# Swapping side chains in a nanobody against CutA

The target is the divalent-cation tolerance protein CutA from Hyphomicrobiales.

Target sequence: MGTPMENADRPVLIYATFPTLEEAKRVGSTLVSQRLAACVNVFPGMISIYQWKGAQAEDNEVAMIIKTRAGLADAVMTETKKQHPHEVPALLVLPTEGGSDDYCAWIMSETKDGGV

Starting nanobody, numbered sequentially along the chain: EVQLVESGGGLVQPGGSLRLSCAASGFTSNIGATAWFRQAPGKEREGVSGITNIKGRTYYADSVKGRFTISSDNAKNTVYLQMNSLRPEDTAVYYCARSTFPRYAGIDEDYYEYWGKGTLVTVSS

A model of the two together, with the target as the first chain:
């Protein structure tokens, strides 16, 4: 029996951050060209706020939302990590509760069959 | 106890070469980056070159691109800075530094938390 997840091979989002727009665009272009993502949305001007050395730090970074199918999420994260300049990049899978039928179908048509 | 020990500094003529070494010990994780900084007399310390410890991504200040090469030997926990075509303006104390921040890659000293004592490089006739 396949896992219940095969009846839910459906769109997911992957949240990633990058230090520069150039790096985000480069990685995003690779994912789309390899049909690992249907598209990516790149958002410059993201402010990252965190604690570092006991003090609050603030950086100007870039966020990226990767639109893909659940069956490709691991492959997308592997390729993104490989291309990413950080040692441990921020990568989080965001499940979807649903979406418009036509848009979801478009995501499936523009990505490889994940086989899971 | 964590420790960074620089070596390889000295006096060299313009156009010459030196290789600096930074031996690291006492770190429990290799995550992060190692970088070289330098401080010339009367000037602020500046980033020279960095390398991410696991992935090996390299970074260079514009003033040294094409002349300096950073590399690592993970088996020896040592990072090298090969300095070629040296100029008098390269004269400085060179510091090895290490960051443990997993989402940083570059040569901004604010992200570097561990520092060696420095090694003097003098480029002069």

Nothing here is measured: all structures and binding effects are computed predictions.

## Trial 1

Does swapping T to V at position 52 and Y to F at position 59, both in the binder's CDR2, raise binding? It doesn't; predicted binding falls, and the starting design remains the baseline.

T52 rests against target E87, while Y59 grazes target P85. The variant cannot be placed reliably, so its contacts are unknown. Each swap removes a hydroxyl, and either could be responsible.

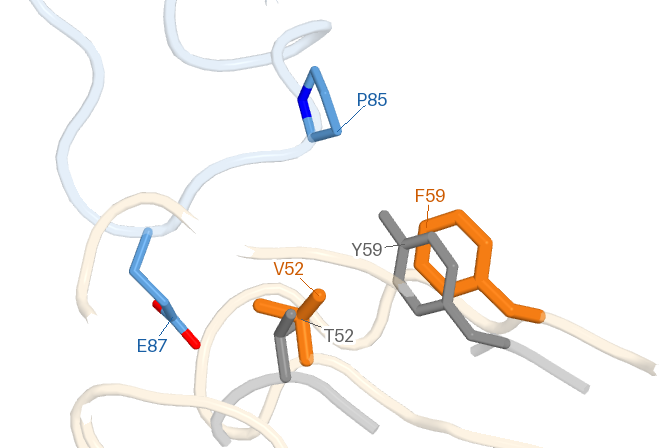
T to V at position 52 and Y to F at position 59 near target P85 and E87, with old side chains gray, new ones orange and target residues blue. Dashes in these pictures mark polar contacts in a single prediction; the discussion ignores those that don't recur across predictions.

## Trial 2

After N to S at position 30 (CDR1), T to S at position 52, and Y to I at position 104 and Y to W at position 111 (both CDR3), how well does the nanobody bind? Probably about as well as before, by prediction, so the baseline stays.

S52 hydrogen-bonds to target E87, while positions 30 and 104 stay peripheral. W111 still packs on target W52 but loses tyrosine's hydrogen bonds to target Y50 and D59. Binder R57 loses its salt bridge to target E23. Gains and losses may cancel.

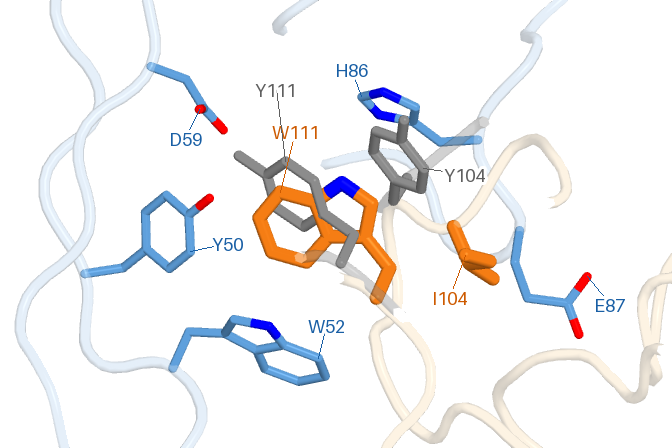
Y to W at position 111 and Y to I at position 104, with target Y50, W52, D59, H86 and E87.

## Trial 3

Is pairing I to V at position 54 (CDR2) with E to P at position 113 (CDR3) harmful or helpful? Harmful, the prediction suggests, and both are dropped.

I54 packs on target E87 and hydrogen-bonds to it through the backbone; E113 lies against target W52 and K53. No dependable binding position emerges. Proline might distort CDR3, but the shorter valine could also contribute.

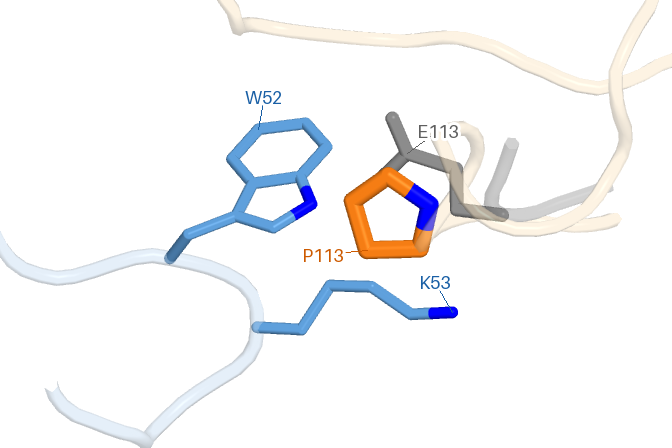
E to P at position 113, with target W52 and K53.

## Trial 4

Is it worth swapping Y to H at position 59 and F to H at position 101 (CDR3)? Probably, yes. A gain in binding is predicted, and this becomes the baseline.

H101 keeps phenylalanine's packing on target Y50 and W52 and adds a hydrogen bond to Y50. H59 gives up a faint contact with target P85. A ring that can also hydrogen-bond plausibly suits this aromatic patch, although neither swap is tried alone.

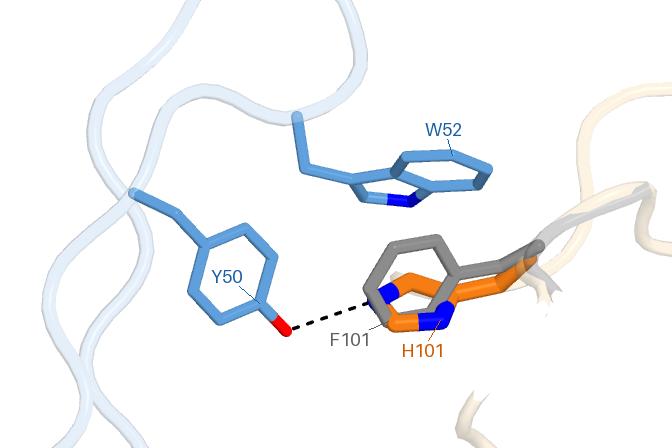
F to H at position 101, with target Y50 and W52.

## Trial 5

What does G to R at position 32, in CDR1, do to binding? It weakens predicted binding, so glycine stays.

G32 makes a backbone hydrogen bond to target E87. Arginine replaces this with packing on target E87 and V88, and binder I31 loses its contact with V88. New bonds from binder T52 to target E87 and binder R103 to target E61 apparently fail to compensate.

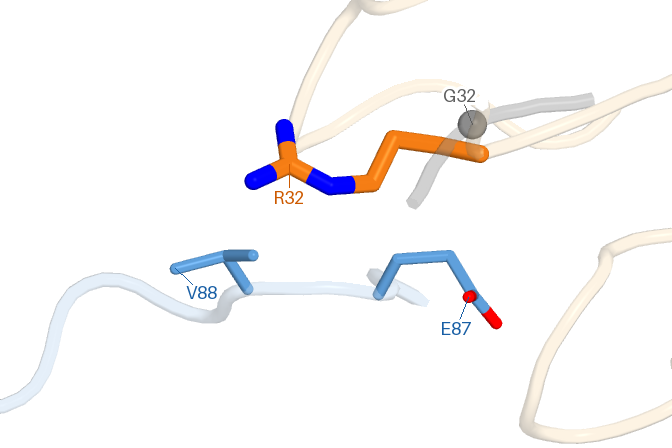
G to R at position 32, with target E87 and V88.

## Trial 6

Does swapping S to Q at position 99 and Y to H at position 111, both in CDR3, raise binding? It doesn't; modelled binding drops, and the baseline holds.

Y111 packs on target W52 and hydrogen-bonds to target D59, whereas H111 only brushes D59. Position 99 and binder E113 also lose touch with W52, though binder P102 gains it. Histidine may be too short here, but glutamine's share is unknown.

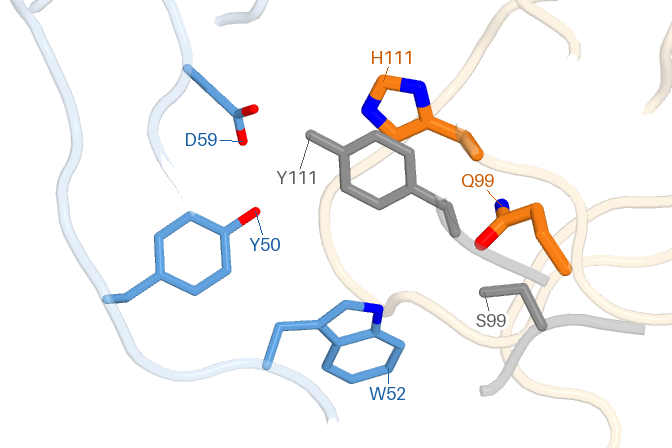
Y to H at position 111 and S to Q at position 99, with target Y50, W52 and D59.

## Trial 7

After N to Q at position 53 and R to N at position 57 (CDR2), plus R to S at position 103 and E to N at position 109 (CDR3), how well does it bind? Less well than before, it is predicted, so none is kept.

N57 hydrogen-bonds to the backbone of target P85 and avoids like-charged target R26, but loses the salt bridge to target E23. Binder S103 and K55 lack the earlier hydrogen bonds to target H86. Positions 53 and 109 remain marginal. Removing both arginines may be costly beside this acid-rich surface.

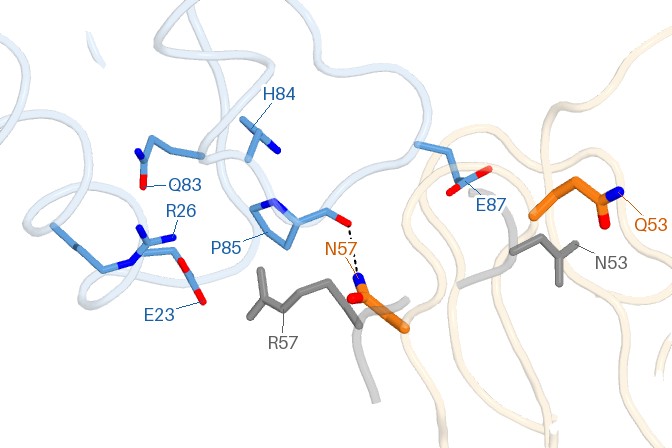
R to N at position 57 and N to Q at position 53, with target E23, R26, Q83, H84, P85 and E87.

## Trial 8

Is T to H at position 52 harmful or helpful? Very harmful, according to the prediction, and threonine stays.

Threonine sits against target E87; with histidine, no trustworthy complex is found. Serine passes in trial 2 while the valine variant fares poorly, which suggests a need for something both small and polar.

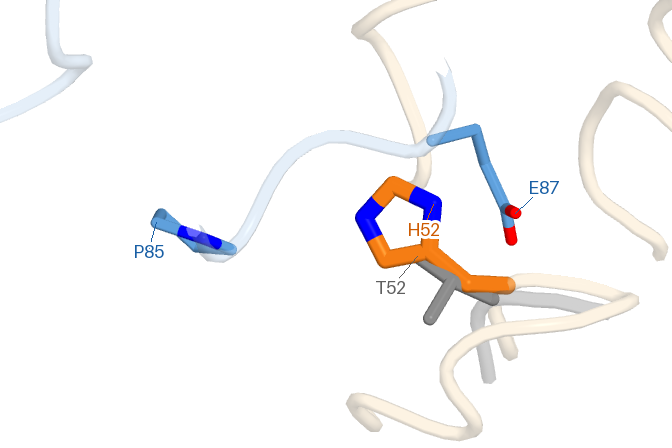
T to H at position 52, with target P85 and E87.

## Trial 9

Is it worth combining T to S at position 34 (CDR1), N to T at position 53, S to T at position 99 and Y to W at position 111? Probably not; binding is predicted to fall, and the baseline stands.

The first three positions have little or no target contact, before or after. W111 again packs on target W52 without bonding to target D59. Binder R103 gains bonds to target Y50 and D59, but it and binder G32 lose backbone hydrogen bonds to target H86 and E87, respectively. No single swap can be blamed.

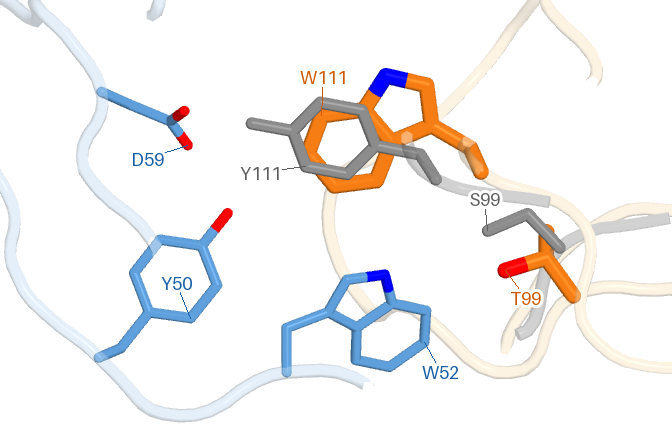
Y to W at position 111 and S to T at position 99, with target Y50, W52 and D59.

## Trial 10

What does G to R at position 32 do alongside A to Y at position 105, in CDR3? Nothing notable; predicted binding holds steady, and the baseline is unchanged.

R32 makes the same trade as in trial 5. Alanine has no lasting target contact, but Y105 reaches target P19 and P85. Since R32 alone is unfavorable, tyrosine seems to repay its cost, perhaps because aromatic rings pack well against prolines.

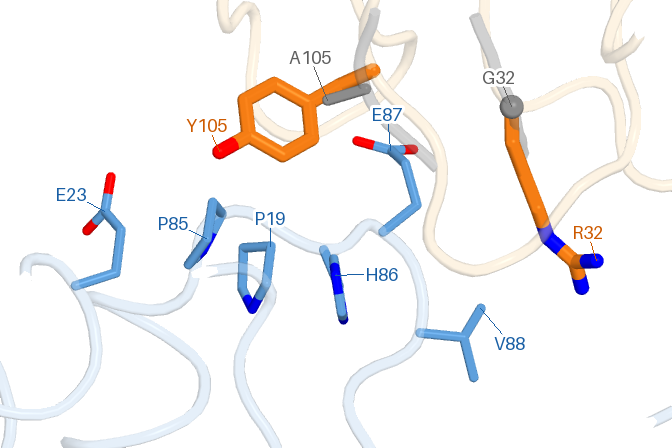
G to R at position 32 and A to Y at position 105, with target P19, E23, P85, H86, E87 and V88.

## Trial 11

Does I to N at position 54 raise binding? It doesn't; computed binding is flat, so isoleucine stays.

Asparagine keeps the packing and backbone bond to target E87 and adds a side-chain hydrogen bond, as an amide can with a carboxylate. Binder R103 gains a salt bridge to target E61, but binder K55 loses its bond to the backbone of target H86, possibly offsetting these gains.

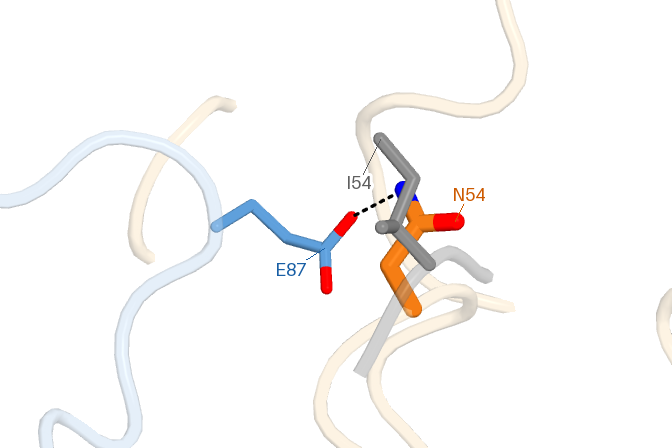
I to N at position 54, with target E87.

## Trial 12

After I to V at position 31 (CDR1), and Y to F at position 111, Y to T at position 112 and E to G at position 113 (CDR3), how well does it bind? Far less well, by prediction, and all are discarded.

In the baseline, I31 packs on target V88, and binder residues 111 to 113 meet target W52, K53 and D59. The variant's placement is too uncertain to read. Trimming these side chains together may remove too much support.

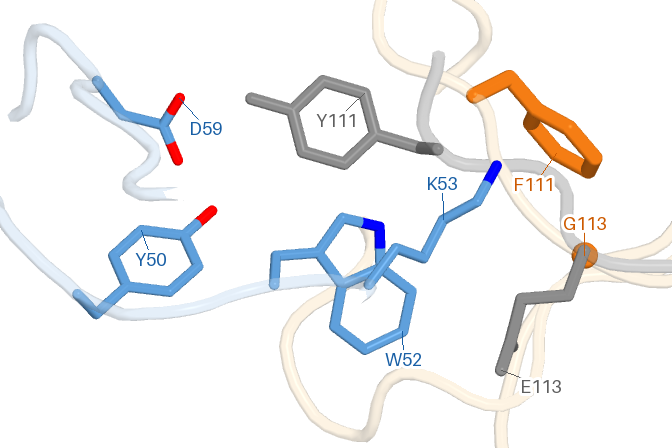
Y to F at position 111 and E to G at position 113, laid onto the baseline's pose, with target Y50, W52, K53 and D59.

## Trial 13

Is combining G to R at position 32, N to T at position 53, I to N at position 54 and A to Y at position 105 harmful or helpful? Helpful, the prediction indicates, and all four enter the baseline.

R32 packs on target E87 and V88, N54 hydrogen-bonds to E87, and Y105 packs on target P85; T53 stays peripheral. Binder R103 gains salt bridges to target D59 and E61. Adding the CDR2 swaps turns trial 10's neutral pair into a gain, although N54 alone is neutral, so the swaps may depend on one another.

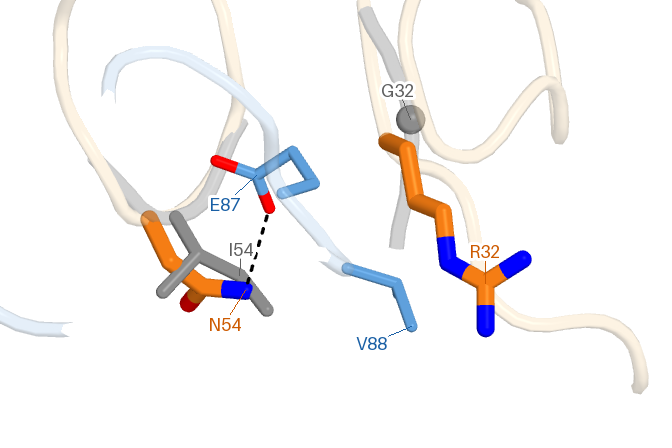
I to N at position 54 and G to R at position 32, with target E87 and V88.

## Trial 14

Is Y to I at position 104 worth making alone? Probably, yes. Binding is predicted to rise, and isoleucine joins the baseline.

Tyrosine has no persistent target contact, and isoleucine only skims target H86, so direct contacts explain little. The effect may be indirect: neighboring Y105 gains packing on target P19 and T20, and binder K55 regains its bond to the H86 backbone, although binder R103 loses its bridge to target D59.

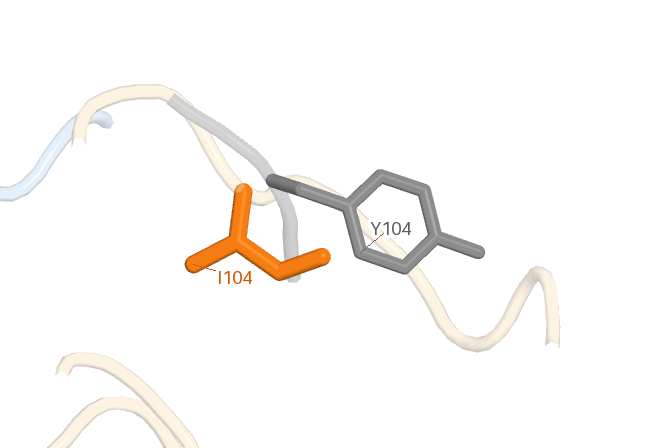
Y to I at position 104, with no target residue close enough to draw.

## Trial 15

What does Y to R at position 105 do to binding? It sharply weakens predicted binding, so tyrosine stays.

Y105 packs on target P19, T20, E23 and P85 and hydrogen-bonds to E23. Arginine retains only P19, forming no salt bridge with E23, and binder K55 loses its packing on target H86. This patch seems to favor a broad ring over a flexible positive charge.

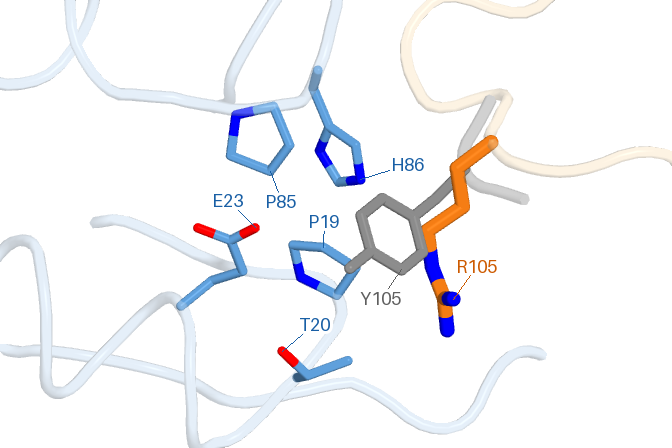
Y to R at position 105, with target P19, T20, E23, P85 and H86.

## Trial 16

Does swapping R to K at position 32 and Y to S at position 105 raise binding? It doesn't; predicted binding declines, and neither is kept.

K32 packs on target E87 just as arginine does, while S105 reaches only target P19. Losing the ring is the likelier cause, given trial 15, though this pair cannot prove it.

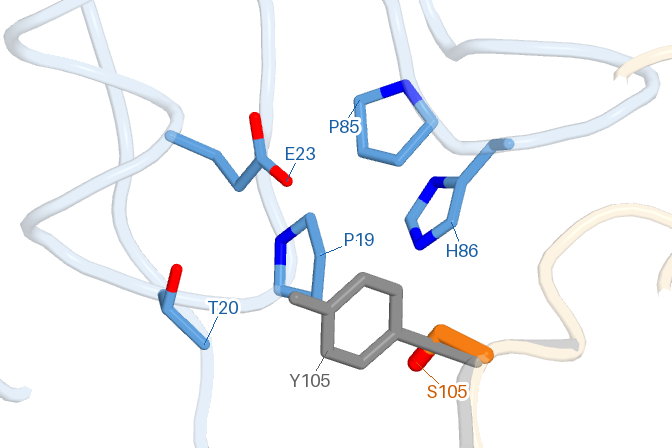
Y to S at position 105, with target P19, T20, E23, P85 and H86.

## What the target wants

The best design comes from trial 14 and carries R32, T53, N54, H59, H101, I104 and Y105. It is predicted to bind far better than the start, with moderate confidence in its interface.

Final sequence: EVQLVESGGGLVQPGGSLRLSCAASGFTSNIRATAWFRQAPGKEREGVSGITTNKGRTHYADSVKGRFTISSDNAKNTVYLQMNSLRPEDTAVYYCARSTHPRIYGIDEDYYEYWGKGTLVTVSS

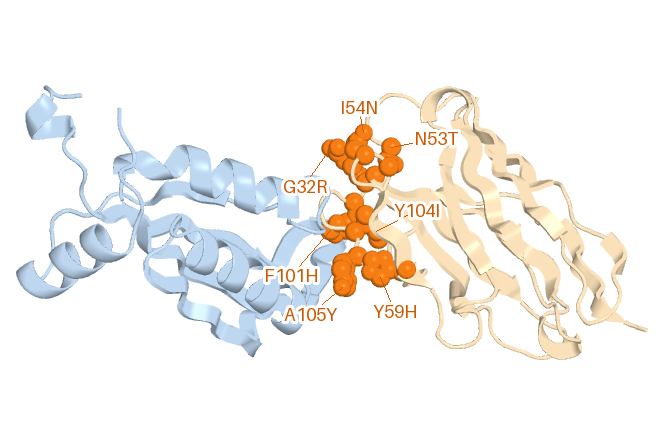
The final complex, with the target pale blue, the binder pale orange and side chains that differ from the start as orange spheres.

The predictions favor a binder that surrounds the target's H84–V88 loop. That means small, polar T52 and hydrogen-bonding N54 beside target E87, K55 reaching the target backbone, and P102 and R103 bonding through their own backbones. R103 also pairs its charge with target E61.

On either side, the predictions favor rings that can hydrogen-bond: H101 against target Y50 and W52, Y111 against target W52 and D59, and Y105 across target P19, T20, E23 and P85, with isoleucine next door at 104.

They argue against bulk at binder position 52, replacing the ring at 105, trimming residues 111 to 113 together, and introducing R32 without its accompanying swaps.